# A minibinder for a bacterial methyltransferase domain

The chemical problem at this site was one of mixed character. The target, a bacterial methyltransferase domain protein, set greasy side chains beside charged and polar ones. Covering the former pays, while stripping water from the latter costs energy unless the binder supplies a partner.

The target sequence: MALPGVDVVHDLNVIPYPFPDGAFDEIHARHVIEHVASVPAFLAELHRIAAPGARLYIETPHYSSLGSWNDPTHRWHLSAYSFDYFAVGHPAAHYAGGGFRLLRIEITFLRLWRWLGVAWLVNAVNRHPRWRIFRKTWEEYLSFIIRARDIHATLEVVKPEPEAASGLQTTQQSV

The starting binder, 63 residues long: MSEQRLYRFGGFPVLAAIFDYIDKKKKKHHPLVRRRVLSIYPADDFDGMMAEVERVAKRLAAQ

Predicted structure:
């Protein structure tokens, strides 16, 4: 029993995708996003077809990696911070439909850097926000010498929900 | 049409068959597992498709 419209071949640059709103609880997109014509359009369509609270697992080469540049069809060379532009409430969000919550951004490394503890330090911000300086410093000053491999992004789909702000509004209104 | 890269949603000749087979052999753990999972991968990469199907299947089986 296959879901309707599943198991299709489709050009990801043709919008809309052939699925109804809210069809999926998980979406896996590994080594896809760097090829699309528009990252905002791609993420907006994934947001549409995802159920509220759905998880998106996205993997793409980090811009510092050789793999980001080897394939001449790569259009985008993303950083650890590229997904911030799609996060709900992020000051840099200038897209309509920035409707995601960033659950985790992990930067992976080849074995040499992993064994030397670089991955542990660069990803320390995932354990506590106070350690963001290690990722930021690495991204700004060191990434082309100590090169990453992939970005593994875990996003949660946030859709407008009246129940979050329905009753008494003692907290903030959602944006 | 300058560049057109086709993608397969779901991997579904194989993935759907695996889920249906497991569901029938494992006696209906799936009625409440309405986990509607989409995998997107290049249509011309069979090895990548099979790797993605396996990763998703392992994740679902672990729940």
């Amino acid at each position: 029993m296959a879901l309707p419209g599943v198991d299709v071949v489709h050009d990801l640059n043709v919008i809309p995708y052939p699925f109804p709103d809210g069809a999926f609880d998980e979406i896996h997109a590994r080594h896809v996003i760097e090829h699309v014509a528009s990252v905002p359009a791609f993420l907006a369509e994934l947001h549409r077809i995802a159920a509220p609270g759905a998880r998106l697992y996205i993997e793409t080469p980090h811009y510092s990696s050789l793999g980001s540049w080897n394939d001449p069809t790569h259009r985008w060379h993303l950083s650890a911070y590229s997904f911030d532009y799609f996060a709900v409430g992020h000051p840099a969000a200038h897209y309509a439909g920035g409707g995601f919550r960033l659950l985790r951004i992990e930067i992976t490394f080849l074995r040499l850097w992993r064994w030397l503890g670089v991955a542990w330090l660069v990803n320390a911000v995932n354990r506590h926000p106070r350690w963001r300086i290690f990722r930021k410093t690495w991204e700004e000053y060191l990434s082309f010498i100590i090169r990453a491999r992939d970005i593994h992004a875990t996003l949660e789909v946030v859709k407008p929900e009246p129940e979050a702000a329905s009753g008494l509004q003692t907290t903030q209104q959602s944006v | 049409m300058s560049e057109q890269r086709l993608y397969r949603f779901g991997g579904f000749p194989v993935l759907a068959a695996i889920f249906d087979y497991i569901d029938k052999k494992k006696k209906k753990h799936h009625p409440l597992v309405r986990r509607r999972v989409l995998s997107i991968y290049p249509a011309d990469d069979f090895d990548g498709m099979m790797a993605e199907v396996e990763r998703v299947a392992k994740r679902l089986a672990a729940q």

Every structure and outcome here came from computation, and none from experiment. The starting binder, which had no dependable predicted position on the target, served as the current lead, and each candidate was built on the lead of the moment and compared with it.

## Across the binder's strands and helix

With Pro13Ile, in the second strand, the binder was expected to bind about as tightly. Isoleucine restored a backbone NH and generally suits strands better than proline, but neither version settled on the target. The lead stayed.

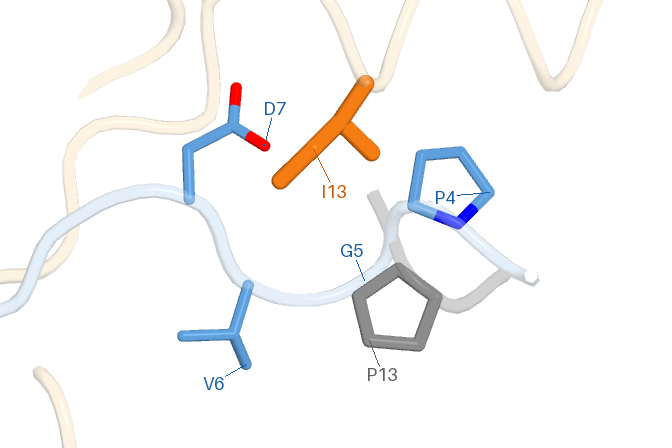
Pro13Ile near target Pro4, Gly5, Val6 and Asp7, with the old side chain in gray, the new in orange and target residues in blue, as in all close-ups. The close-ups each come from a single predicted structure, whose polar contacts are dashed; some don't hold up in repeat predictions, and the text doesn't count them.

Engineered into the helix, Arg55Gln roughly preserved predicted binding. It removed a positive charge, but with no reliable placement before or after, no contact could be assigned. It was not kept.

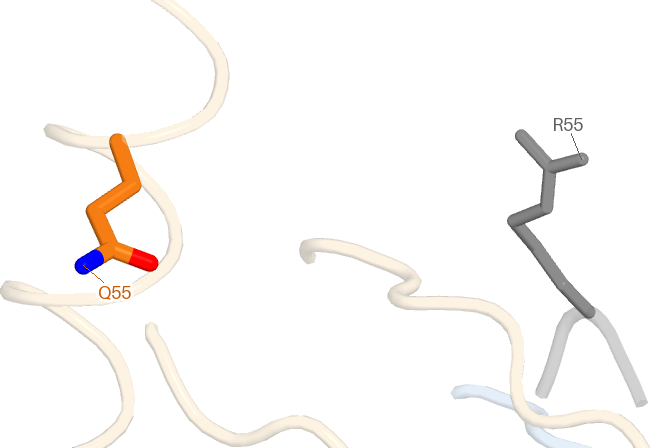
Arg55Gln, with no target residue close enough to draw.

The binder bearing Leu38Arg was predicted to stick worse than the current lead and was dropped. A greasy third-strand side chain had become charged, though neither design docked convincingly enough to explain the loss.

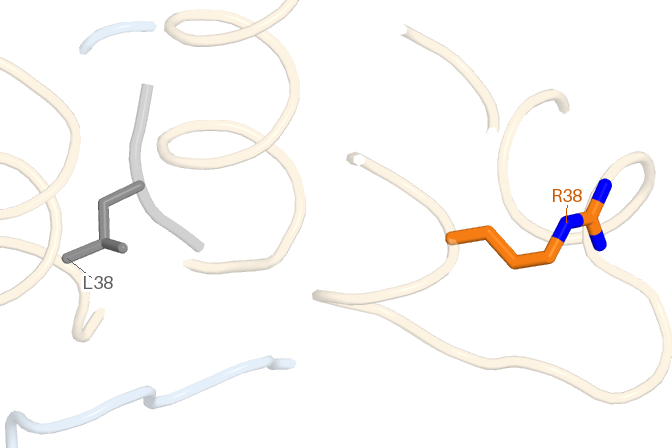
Leu38Arg, with no target residue in range.

Glu3Lys, in the first strand, had a roughly neutral influence on modelled binding. Reversing this charge left the placement as uncertain as before, and the lead was unchanged.

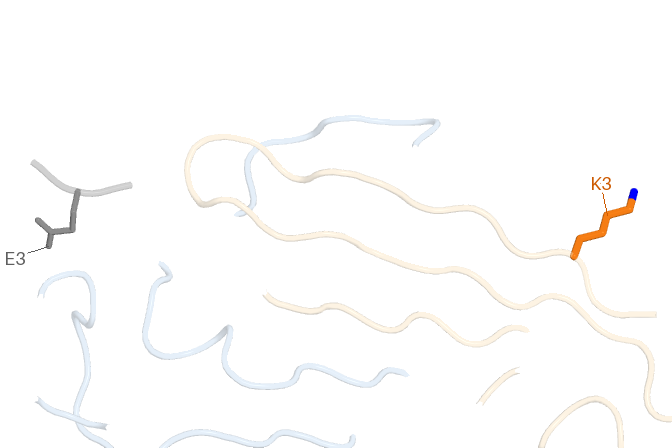
Glu3Lys, with no target residue near enough to show.

With Arg59Ala, the binder was again expected to bind about as tightly. Trimming this helix residue to a methyl group cost nothing evident in a design that had no defined interface. Arginine stayed.

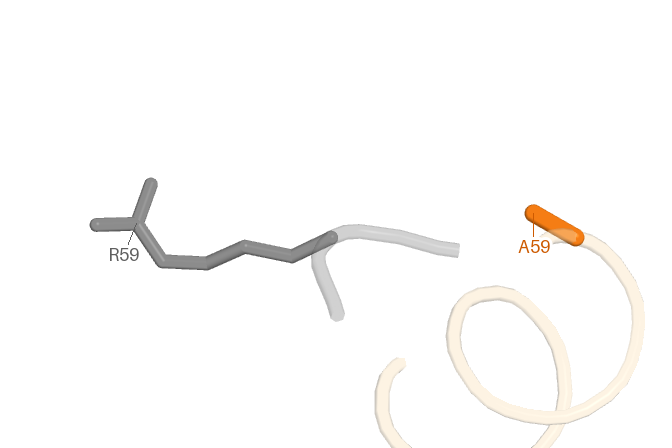
Arg59Ala, with no target residue within drawing distance.

Introducing Leu38His loosened predicted binding, and the candidate was discarded. There was still no trustworthy complex to inspect, but both polar replacements had now fared worse than leucine, hinting that its hydrocarbon character mattered.

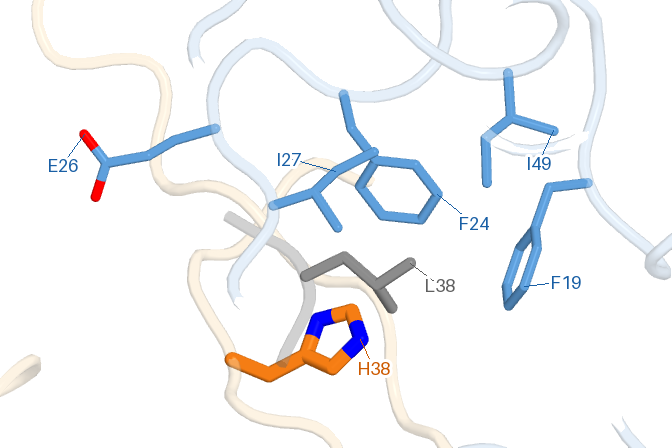
Leu38His beside target Phe19, Phe24, Glu26, Ile27 and Ile49.

The binder bearing Asp20Gly was predicted to stick about as well as the current lead. Removing a charge and adding flexibility in the second strand did not resolve where it sat, so the mutation was left behind.

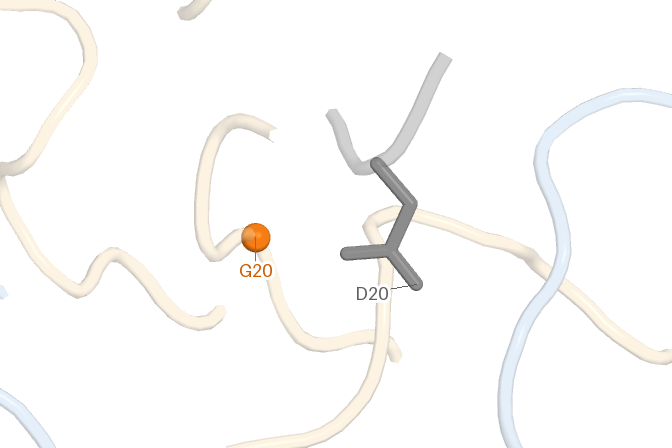
Asp20Gly, with no target residue close enough to draw.

## Position 52 of the helix

Glu52Arg favored binding in the model, and this candidate became the current lead. Where there had been no credible complex, there was now a defined one, with Arg52 hydrogen-bonding to target His28 and forming a salt bridge with target Glu59. The original glutamate would presumably have repelled that acid, whereas arginine complemented it.

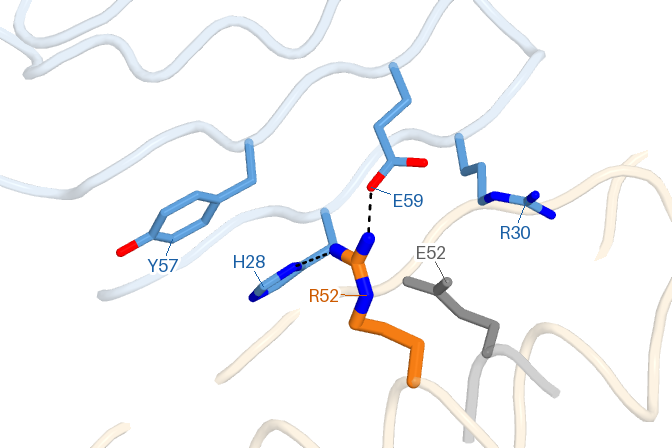
Glu52Arg with target His28, Arg30, Tyr57 and Glu59.

With Arg52Met, the binder was expected to bind less tightly. Methionine kept a long, flexible chain but could replace neither the hydrogen bond to target His28 nor the bridge to target Glu59, and the placement became uncertain again. Merely removing the acid therefore seemed insufficient, and Arg52 was retained.

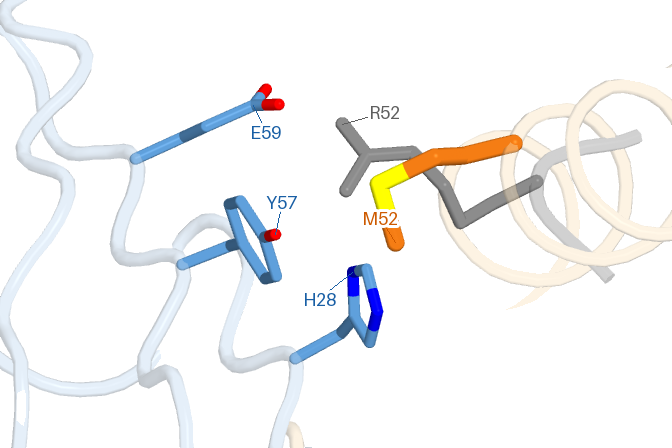
Arg52Met with target His28, Tyr57 and Glu59.

## The first strand and the target's loops

Built into the current lead, Arg5Tyr loosened predicted binding. The binder's arginine had rested against target Val8, and with tyrosine the complex lost definition. A rigid ring may have fitted poorly where a flexible chain had lain. The mutation was dropped.

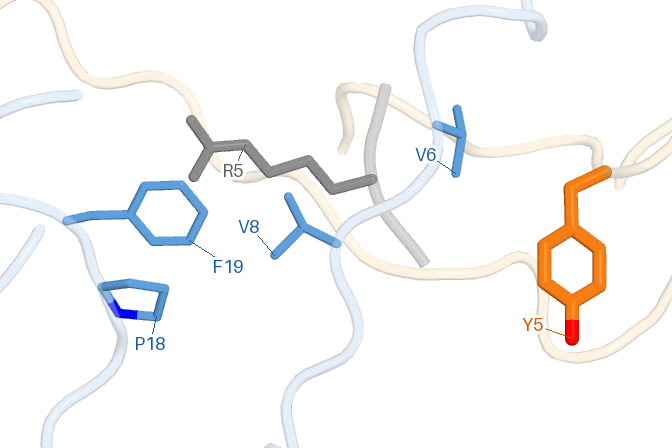
Arg5Tyr near target Val6, Val8, Pro18 and Phe19.

The binder bearing Tyr7Ile was predicted to stick worse than the current lead. Tyrosine had nestled against target His10, Leu12, Pro18 and Phe19, while the isoleucine version found no reliable seat. Isoleucine is greasy too, but probably lacked the reach and flat face to span that patch, so Tyr7 stayed.

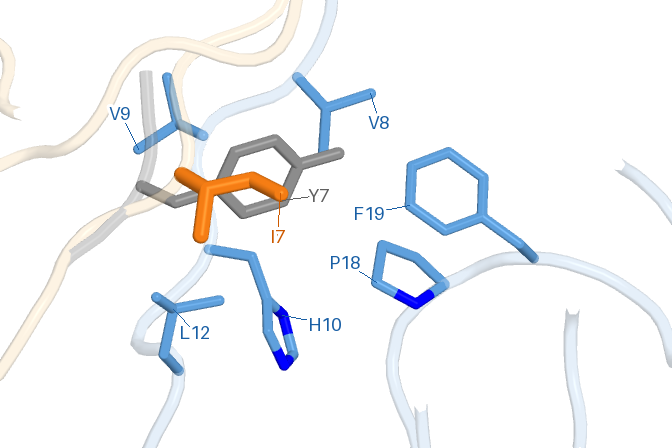
Tyr7Ile among target Val8, Val9, His10, Leu12, Pro18 and Phe19.

## The third strand, the helix and the target's sheet

Leu38Met strongly disfavored modelled binding and was rejected. In the current lead, leucine lay against target Phe19, Phe24 and Ile27, while its backbone hydrogen-bonded to that of target Glu26 and His28, as paired strands do. With methionine, no dependable arrangement remained. Since a nonpolar replacement had fared badly, as arginine and histidine had earlier, the site seemed to need leucine's branched shape as well as its greasiness.

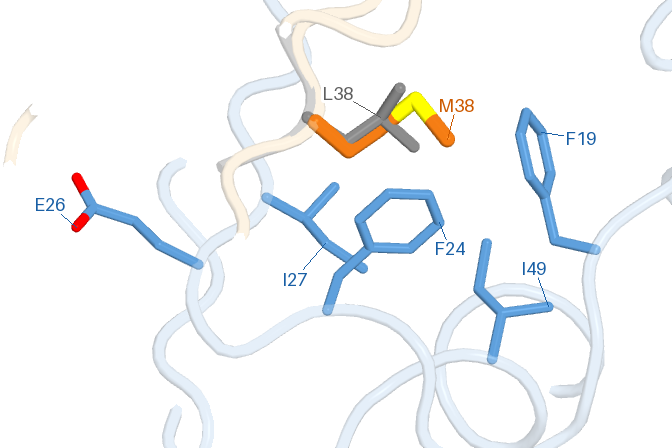
Leu38Met against target Phe19, Phe24, Glu26, Ile27 and Ile49.

With Arg59Thr, the binder was expected to bind less tightly. The helix arginine had formed a salt bridge with target Glu26, which short, neutral threonine could not do, and the docking became doubtful. Alanine had been tolerated here, but in the starting design, so the bridge plausibly mattered only once the binder was seated. Arg59 stayed.

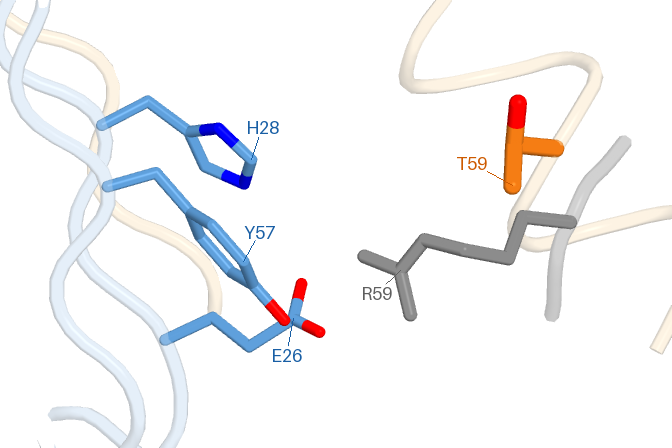
Arg59Thr with target Glu26, His28 and Tyr57.

Engineered into the third strand, Ser39Tyr greatly tightened predicted binding and was carried forward as the current lead. Serine had only grazed target His28, whereas tyrosine packed against it, and the binder's Arg8 also gained contact with target Asp11. The larger ring likely filled space beside the histidine and steadied the wider interface.

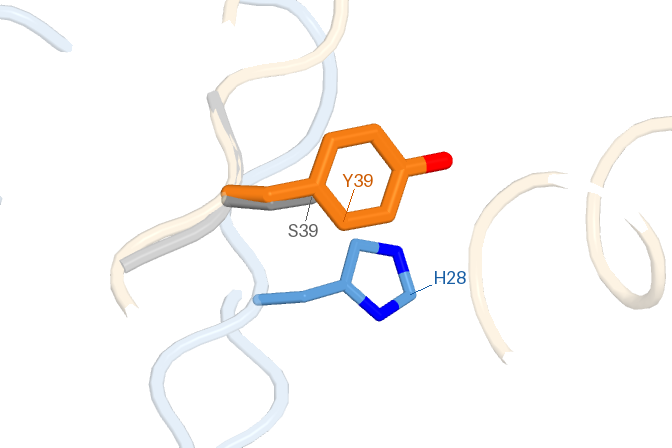
Ser39Tyr beside target His28.

The binder bearing Arg35Glu was predicted to stick far worse than the current lead. This third-strand arginine had lain against target Asp25 and Glu26, forming a salt bridge with the latter. Glutamate presumably turned attraction into repulsion, and the binder no longer had a reliable position. Arginine was kept.

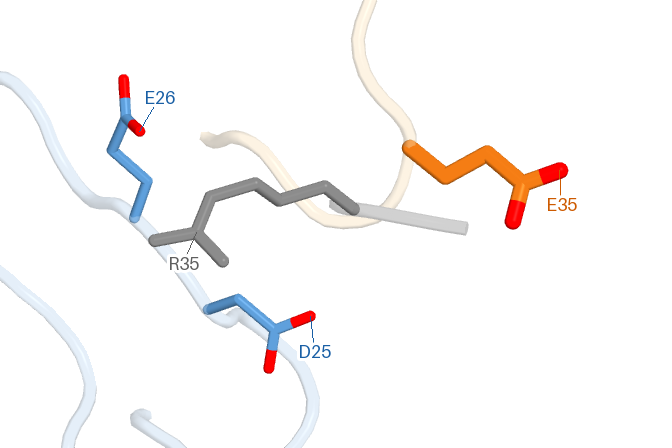
Arg35Glu with target Asp25 and Glu26.

## The second and first strands

Phe12His, in the second strand, strongly disfavored modelled binding and was discarded. Phenylalanine had packed against target Val32 and His35, but histidine merely brushed target His10. The binder's Tyr7 also lost contact with target Phe19, and its Arg8 lost a backbone hydrogen bond to target His10. The smaller, more polar ring apparently anchored this region poorly, letting the first strand shift.

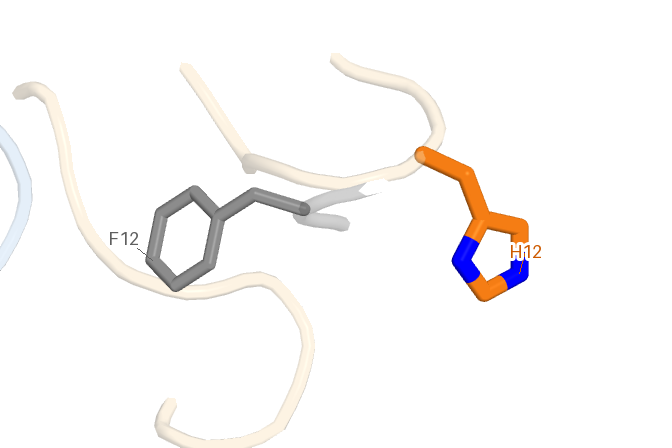
Phe12His, with no target residue close enough to draw.

With Arg5Lys, the binder was expected to bind far less tightly, so the lead stood. Arginine, which by now rested on target Val9, gave way to a lysine that only skimmed target Gly5 and Asp7. The binder's Val14 gained contact with target Leu12, but its Arg8 left target Asp11, and its Phe9 left target Asn13 and Phe42. Charge alone was evidently not enough. With tyrosine also disfavored, arginine's length and flat tip may have mattered, though the contacts did not fully explain so large a loss.

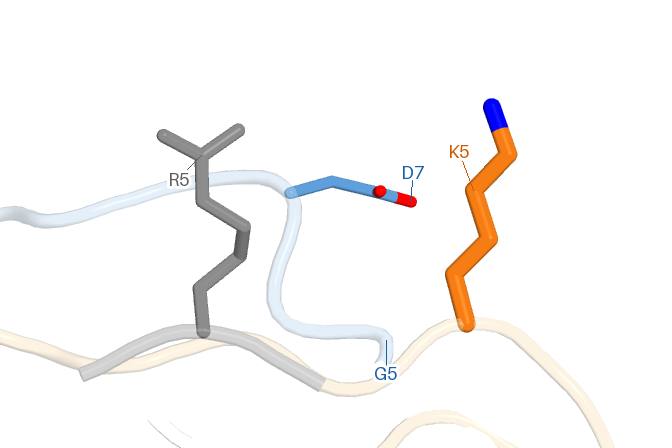
Arg5Lys near target Gly5 and Asp7.

## What the predictions favored at this site

The best design carried Glu52Arg/Ser39Tyr. It was predicted to bind far better than the start, with a well-defined interface.

Its sequence: MSEQRLYRFGGFPVLAAIFDYIDKKKKKHHPLVRRRVLYIYPADDFDGMMARVERVAKRLAAQ

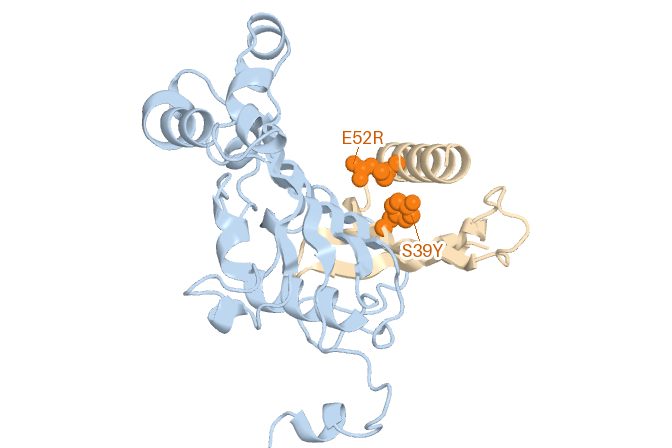
The whole final complex, with the target in pale blue, the binder in pale orange and the side chains changed from the start as orange spheres.

The predictions favored a binder held by backbone hydrogen bonds along two stretches: its third strand ran beside target Asp25 to Arg30, and its first beside target Val9 to Leu12.

Around that framework, they favored shape-matched packing: binder Leu38 on target Phe19, Phe24 and Ile27, Tyr7 on the patch around target Pro18, Phe12 on target Val32 and His35, and Tyr39 on target His28. Binder Phe9 also covered target Leu12, Val36 and Phe42, although no mutation tested it.

The target's acids called for arginines, with binder Arg35 and Arg59 meeting target Glu26, and Arg52 meeting target Glu59 and His28. Arginine was also preferred at binder position 5, where it packed without a salt bridge.

The predictions argued against placing acids opposite the target's acids, neutralizing those bridging arginines in a seated binder, or shrinking the aromatic anchors. They also argued against trusting conservative swaps, since Leu38Met, Phe12His and Arg5Lys each brought a large computed loss.